User: The target is a coiled coil domain-containing protein from Marinobacter, with this sequence: MSLKESLQHKLETQTDHWSKQVESLRAQAEEKMAKAKDEQSEAEVQREFSEKIQAVEAQIDTAKDKLNEVKDSSADQLDSLKQRIDDWLPGKN

The starting design is a 63-residue minibinder: SNFDLDIDDMDKQELLQLITRLAFASGGPRYREFWRLYDELRDAPPSERRRIARAARRLRAAA

Predicted structure:
Amino acid sequence: MSLKESLQHKLETQTDHWSKQVESLRAQAEEKMAKAKDEQSEAEVQREFSEKIQAVEAQIDTAKDKLNEVKDSSADQLDSLKQRIDDWLPGKN
Amino acid sequence: SNFDLDIDDMDKQELLQLITRLAFASGGPRYREFWRLYDELRDAPPSERRRIARAARRLRAAA
């Protein structure tokens, strides 16, 4: 697997993980909205889950932009791209 | 105000936030339909974003 293909796979895998997380958040929000007993409880669910969903969606957008950057890059650019992608991805220590 | 769908001036993130608010404001019956439009807009090329946002406007108006 080339460096370009490896970076694409890494970004696609992370994007898939975040997309599943969004689906889970949407389902959790739907369940909590159904159990809410008043307008204040509904507003709290909306605020909390809108914030969480939007945060994950922003990461998905960033990952897709980086994926396009990798697809459009030349071999000379890939080492720099790898560094930036690895620095940005979660799970660093 | 034109807050509901002043979509000509909105970027992708703003459009996605709008659809999120519409999904929650729907009160349940159209919740999943708004999320389908959200996903379509997220994956669409820029040329299609306004069409999808207008579909969300129409979906809100039908509710």
């Amino acid at each position: 697997m080339s460096l370009k293909e490896s970076l694409q796979h890494k970004l696609e895998t992370q994007t898939d993980h975040w997309s599943k997380q969004v689906e889970s958040l949407r389902a959790q929000a739907e369940e909590k909205m159904a159990k809410a007993k008043d307008e204040q409880s509904e507003a709290e669910v909306q605020r909390e889950f809108s914030e969480k969903i939007q945060a994950v969606e922003a990461q998905i957008d960033t990952a897709k932009d980086k994926l396009n950057e990798v697809k459009d890059s030349s071999a000379d650019q890939l080492d720099s791209l790898k560094q930036r992608i690895d620095d940005w991805l979660p799970g660093k220590n | 105000s034109n807050f509901d769908l002043d979509i000509d001036d909105m970027d992708k993130q703003e459009l996605l936030q709008l659809i999120t608010r519409l999904a929650f404001a729907s009160g349940g019956p159209r919740y999943r339909e708004f999320w389908r439009l959200y996903d379509e807009l997220r994956d669409a090329p820029p040329s299609e974003r306004r069409r999808i946002a207008r579909a969300a406007r129409r979906l809100r108006a039908a509710a």

How does it sit on the target?

Advisor: Every structure and binding outcome here comes from computation, not experiment. The binder lies against the target's helices, mostly through its own second helix. There, Y31, W35 and Y38 supply aromatic contacts, while R32, D39, R42 and D43 form salt bridges with target E30, R26, E57 and K64, respectively. From the binder's first helix, F24 reaches target A29, M33, Q46 and S50. This design is the first template, meaning the best design so far, on which each variant is built and against which it is judged.

User: What does the binder mutation D39E do?

Advisor: The variant ranks lower. D39 pairs with target R26 while lying near the like-charged target E57. Glutamate keeps the charge but adds a carbon, which may spoil that spacing. No reliable pose emerges, so its new contacts are unknown.

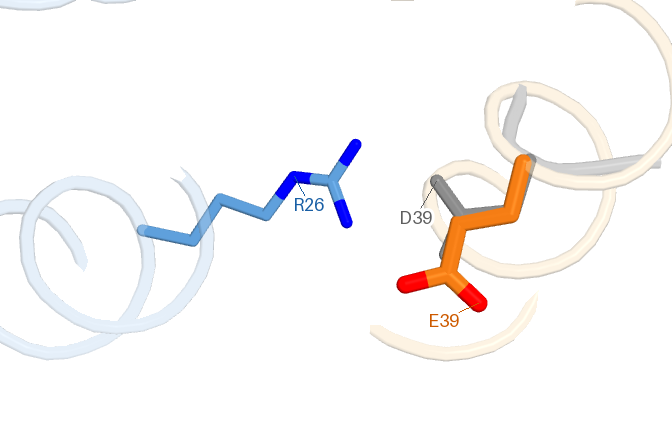
D39E laid onto the template's pose near target R26, with the old side chain gray, the new one orange and target residues blue. Only one of the repeated predictions is pictured each time, with dashes for its possible hydrogen bonds; the text counts only contacts that most of the models share.

User: And F24Y, in the first helix?

Advisor: Predicted affinity is lower. The F24 ring nestles against target A29 and M33, and an added hydroxyl may be hard to accommodate beside these nonpolar side chains. The variant's placement is too uncertain to confirm that.

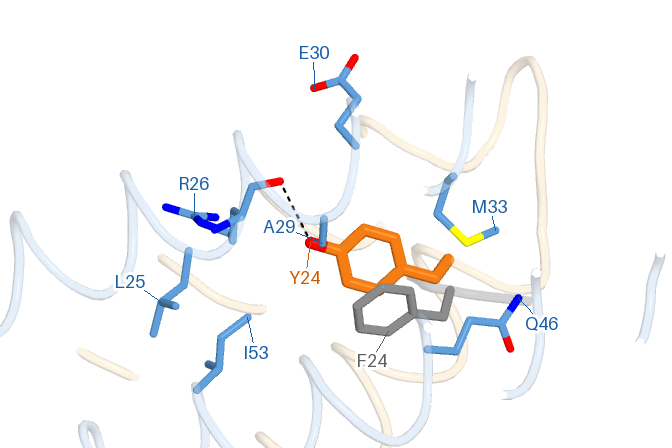
F24Y with nearby target residues, including A29, M33 and Q46.

User: How does W35F fare?

Advisor: The calculation disfavors it. W35 rests against target R26 and I53, and phenylalanine's smaller ring probably covers them less well, though the variant cannot be placed with confidence.

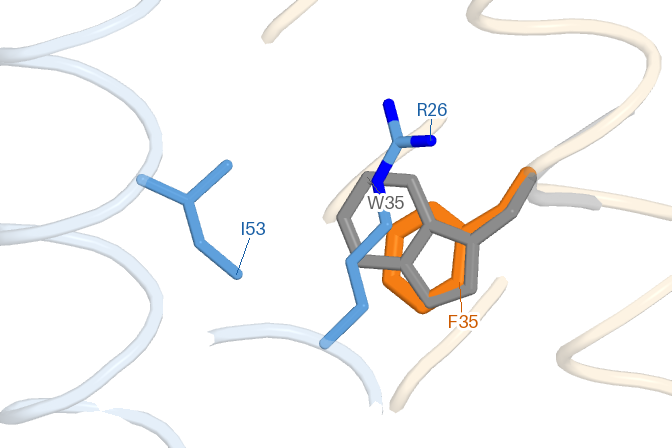
W35F overlaid on the template's pose, with target R26 and I53.

User: What about D39N?

Advisor: The modelled interaction gets weaker, with no dependable pose. Asparagine is about the size of aspartate but cannot form the salt bridge to target R26. Together with D39E, this suggests that both charge and length matter.

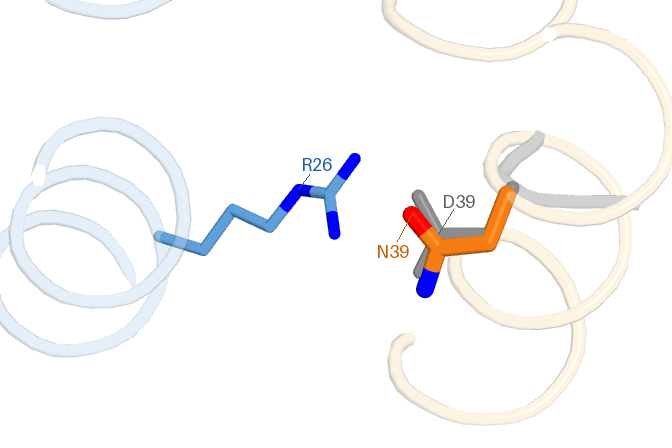
D39N overlaid on the template's pose, beside target R26.

User: What happens with D43A?

Advisor: It ranks lower. Alanine removes the carboxylate that pairs with target K64, and the binder's position becomes uncertain. This template may depend on that salt bridge.

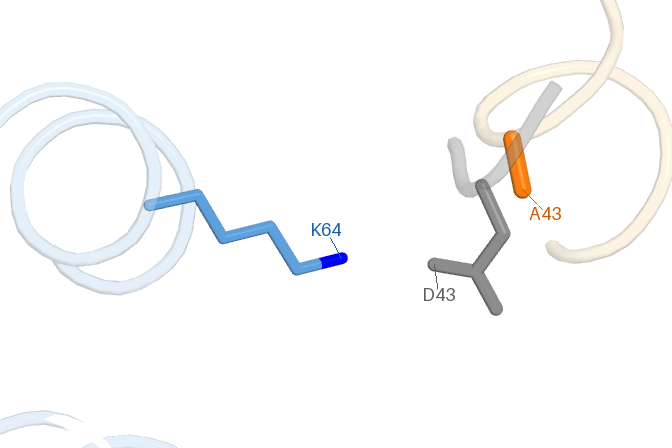
D43A beside target K64.

User: And R42W?

Advisor: This mutation is disfavored by the calculation. R42 lies along target E57 and pairs with its charge, despite being near the positive target residues R26 and K64. Tryptophan would relieve that repulsion but give up the salt bridge, perhaps the greater cost. No trustworthy pose results.

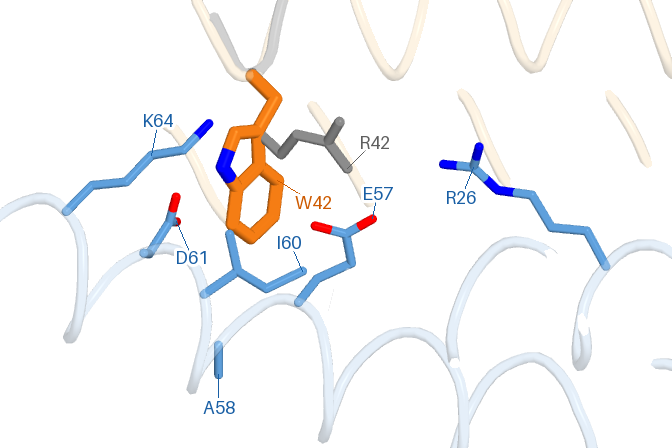
R42W laid onto the template's pose, among target residues including E57, D61 and K64.

User: What does L16Y do in the first helix?

Advisor: The ranking is about the same, so the template stays. L16 has no consistent target contact, whereas tyrosine hydrogen-bonds to target D61. Binder R42 also gains contact with target I60 and is no longer close to K64. These changes sound helpful, but a new hydrogen bond often just replaces one with water.

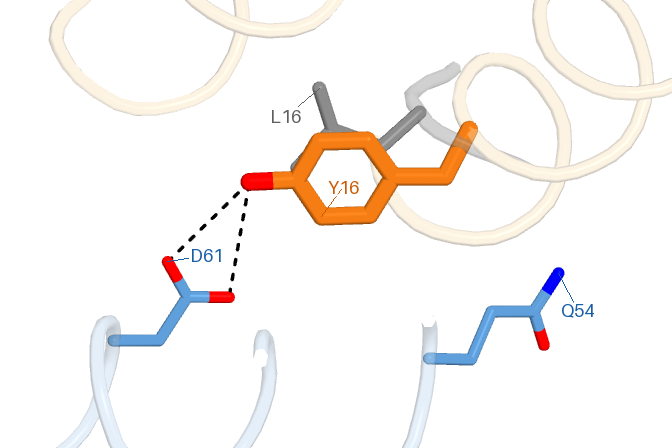
L16Y with target Q54 and D61.

User: How about W35L?

Advisor: Predicted affinity is far lower, and the pose is unresolved. Leucine is hydrophobic but has no flat aromatic face to lay against target R26. The drop is larger than with phenylalanine, suggesting that greasiness alone is not enough.

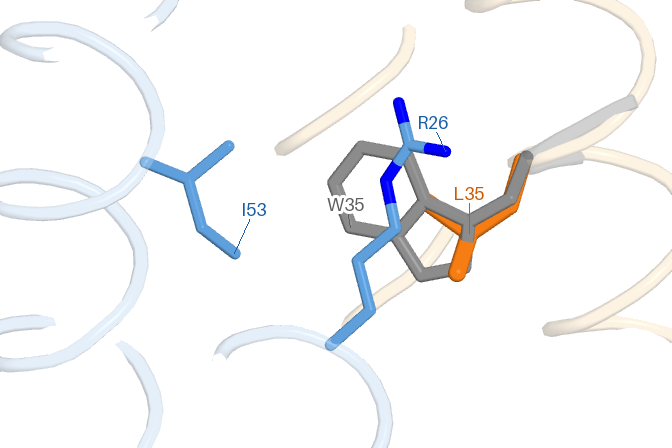
W35L superimposed on the template's pose, with target R26 and I53.

User: And R32L?

Advisor: The variant ranks lower. R32 both leans on target E30 and forms a salt bridge with it. Leucine offers only nonpolar contact, so the lost charge is a likely cause, although there is no reliable pose to inspect.

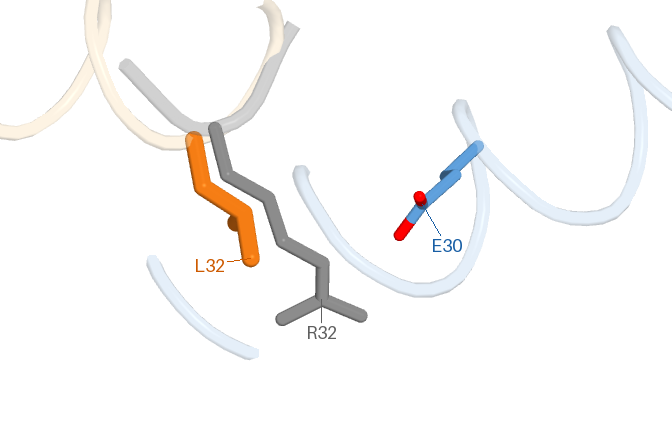
R32L beside target E30.

User: What does W35E give?

Advisor: The modelled interaction gets much weaker, and the binder has no well-defined position. Glutamate could in principle pair with target R26, but it gives up the broad ring that covers R26 and I53. All three substitutions point to a need for a large aromatic surface.

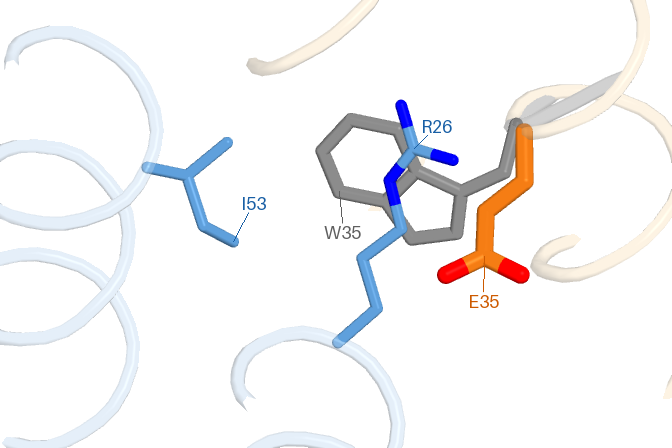
W35E laid onto the template's pose, with target R26 and I53.

User: What about Q13E, in the first helix?

Advisor: It ranks far higher and becomes the template. Q13 only grazes target D61, and E13 has no lasting target contact. Elsewhere, binder R42 gains a salt bridge with D61 and is no longer close to target R26, while binder F24 loses contact with target S50. The benefit may be indirect, through better charge pairing around R42, but the contacts do not show how E13 brings that about.

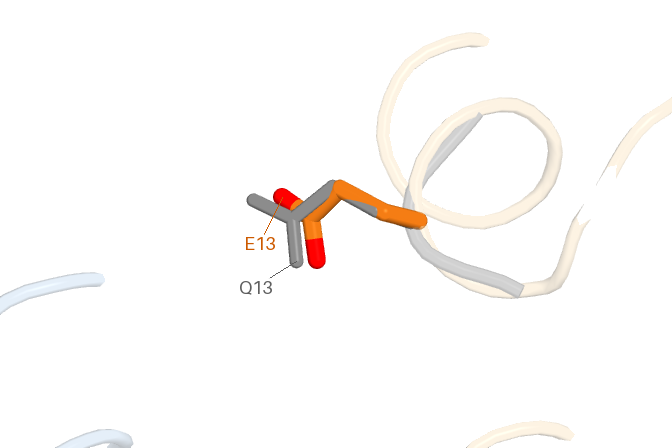
Q13E, with the old binder laid onto the new pose and no target residue close enough to draw.

User: How does Y38F do on that template?

Advisor: Predicted affinity is much lower. Y38 now both touches target E57 and hydrogen-bonds to it, and phenylalanine keeps only the ring contact. Binder R42 also loses its salt bridge to target D61 and is near target R26 again, while binder K12 pairs with D61. The hydroxyl seems to help hold this polar network in place.

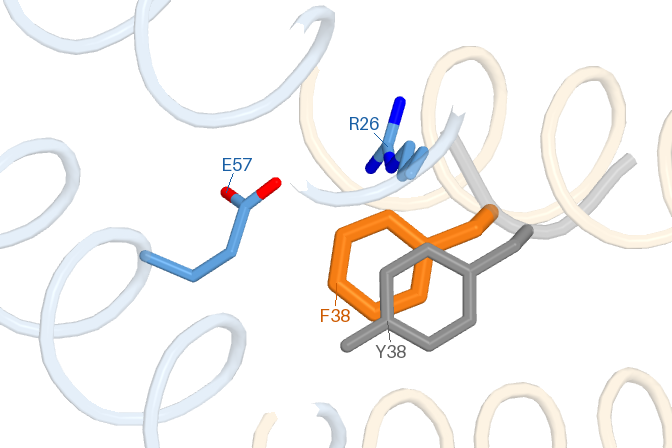
Y38F with target R26 and E57.

User: And D43A, with Q13E present?

Advisor: The calculation favors it, and the template now carries both mutations. The salt bridge to target K64 disappears, and A43 makes no steady contact, so the contacts do not explain the gain. The same mutation ranks lower on the starting design. Perhaps the pairing of binder R42 with target D61 makes the K64 bridge dispensable. Either way, a mutation's effect can depend on the rest of the sequence.

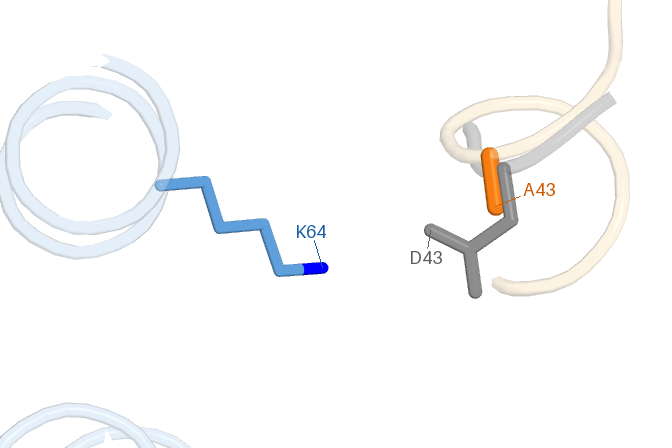
Position 43, mutated from D to A, with target K64.

User: What does D39S do?

Advisor: The variant ranks far lower. The salt bridge to target R26 is gone, serine finds no stable partner, and the binder adopts a different pose. Losing the repulsion from target E57 apparently does not compensate, which again suggests that aspartate helps position the helix.

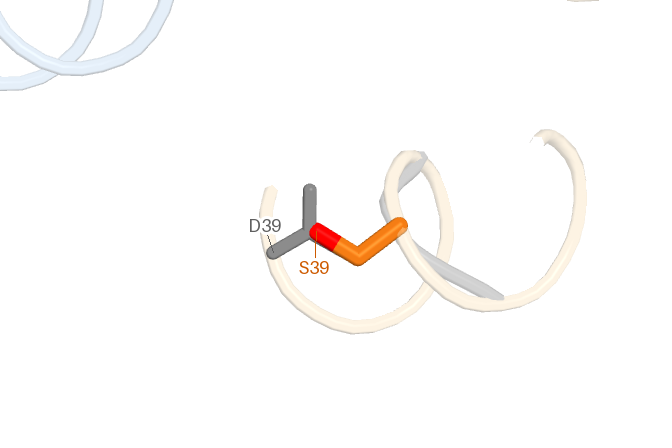
D39S, with the old binder laid onto the new pose and no target residue near enough to draw.

User: How about R42Y?

Advisor: The modelled interaction gets far weaker. In this template, R42 rests on target E57 and forms a salt bridge with target D61. Tyrosine can donate a hydrogen bond but brings no positive charge to this acidic patch, which may be why no convincing pose emerges.

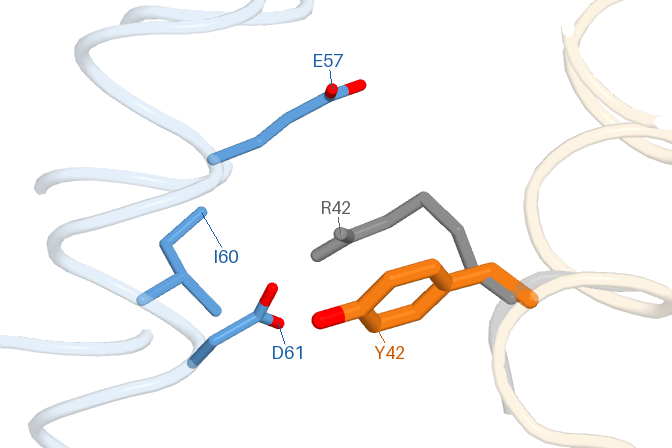
R42Y overlaid on the template's pose, with target E57, I60 and D61.

User: And R42I?

Advisor: It is strongly disfavored by the calculation, and its placement is uncertain. Isoleucine is short, branched and nonpolar, so it cannot reproduce the salt bridge to target D61. Like tryptophan and tyrosine, it probably suffers from leaving the acidic patch without a countercharge.

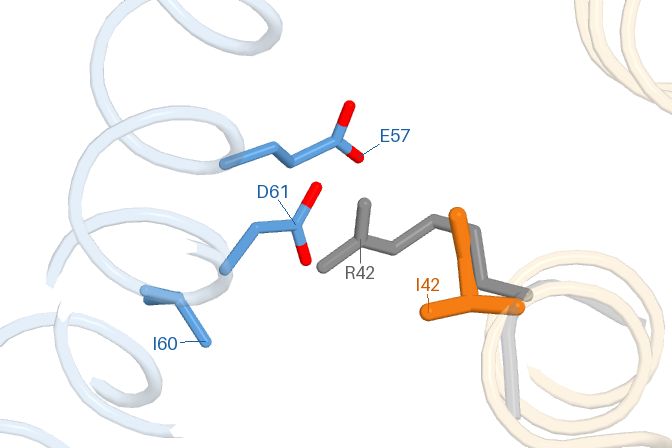
R42I overlaid on the template's pose, with target E57, I60 and D61.

User: What happens with Y31V?

Advisor: Predicted affinity is far lower. Y31 lies against target R26 and E30 and hydrogen-bonds to the backbone of R26. Valine keeps only the E30 contact. The loss could reflect the missing ring, the missing hydroxyl or both.

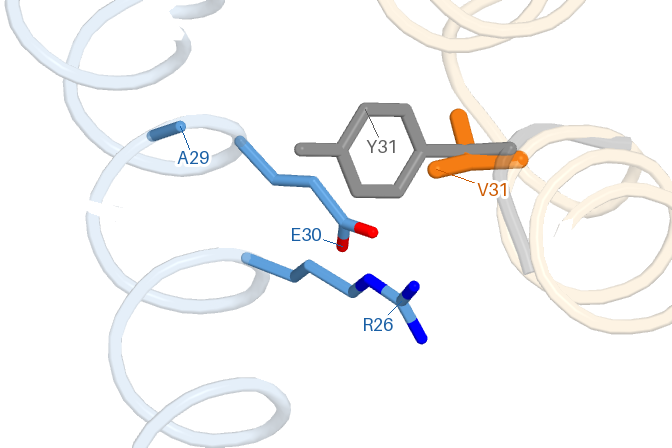
Y31V with target R26, A29 and E30.

User: Which design is best overall?

Advisor: The one carrying Q13E and D43A ranks far higher than the start and has a confidently predicted interface: SNFDLDIDDMDKEELLQLITRLAFASGGPRYREFWRLYDELRAAPPSERRRIARAARRLRAAA

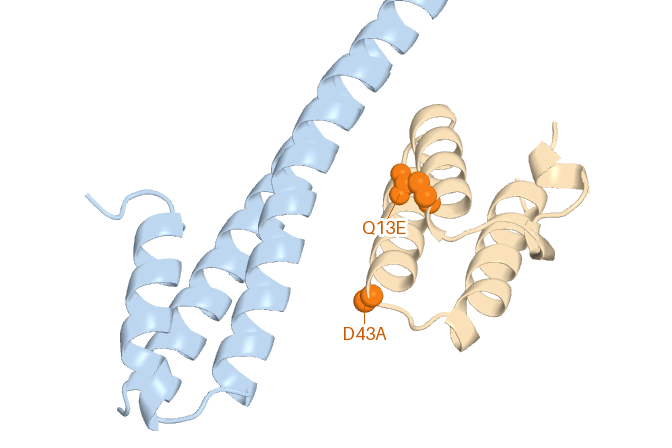
The final complex, with the target pale blue, the binder pale orange and the side chains that differ from the start as orange spheres.

User: What does this target want from a binder?

Advisor: The predictions favor aromatic contacts flanked by well-placed charges. Binder F24 suits the patch formed by target A29, M33 and Q46. Target R26 is best met by binder W35's broad ring, D39's short acidic side chain and Y31's hydrogen bond to its backbone. Target E30 takes a salt bridge from binder R32 and a hydrogen bond from the backbone of binder G28. Further along, target E57 pairs with the hydroxyl of binder Y38, and target D61 with the long, positive R42.

Outside those contacts, the calculation favors glutamate at binder position 13, and alanine at 43 once that glutamate is present. It disfavors shrinking W35 or Y31, adding a hydroxyl to F24, removing the one on Y38, lengthening or neutralizing D39, and replacing R32 or R42 with uncharged side chains.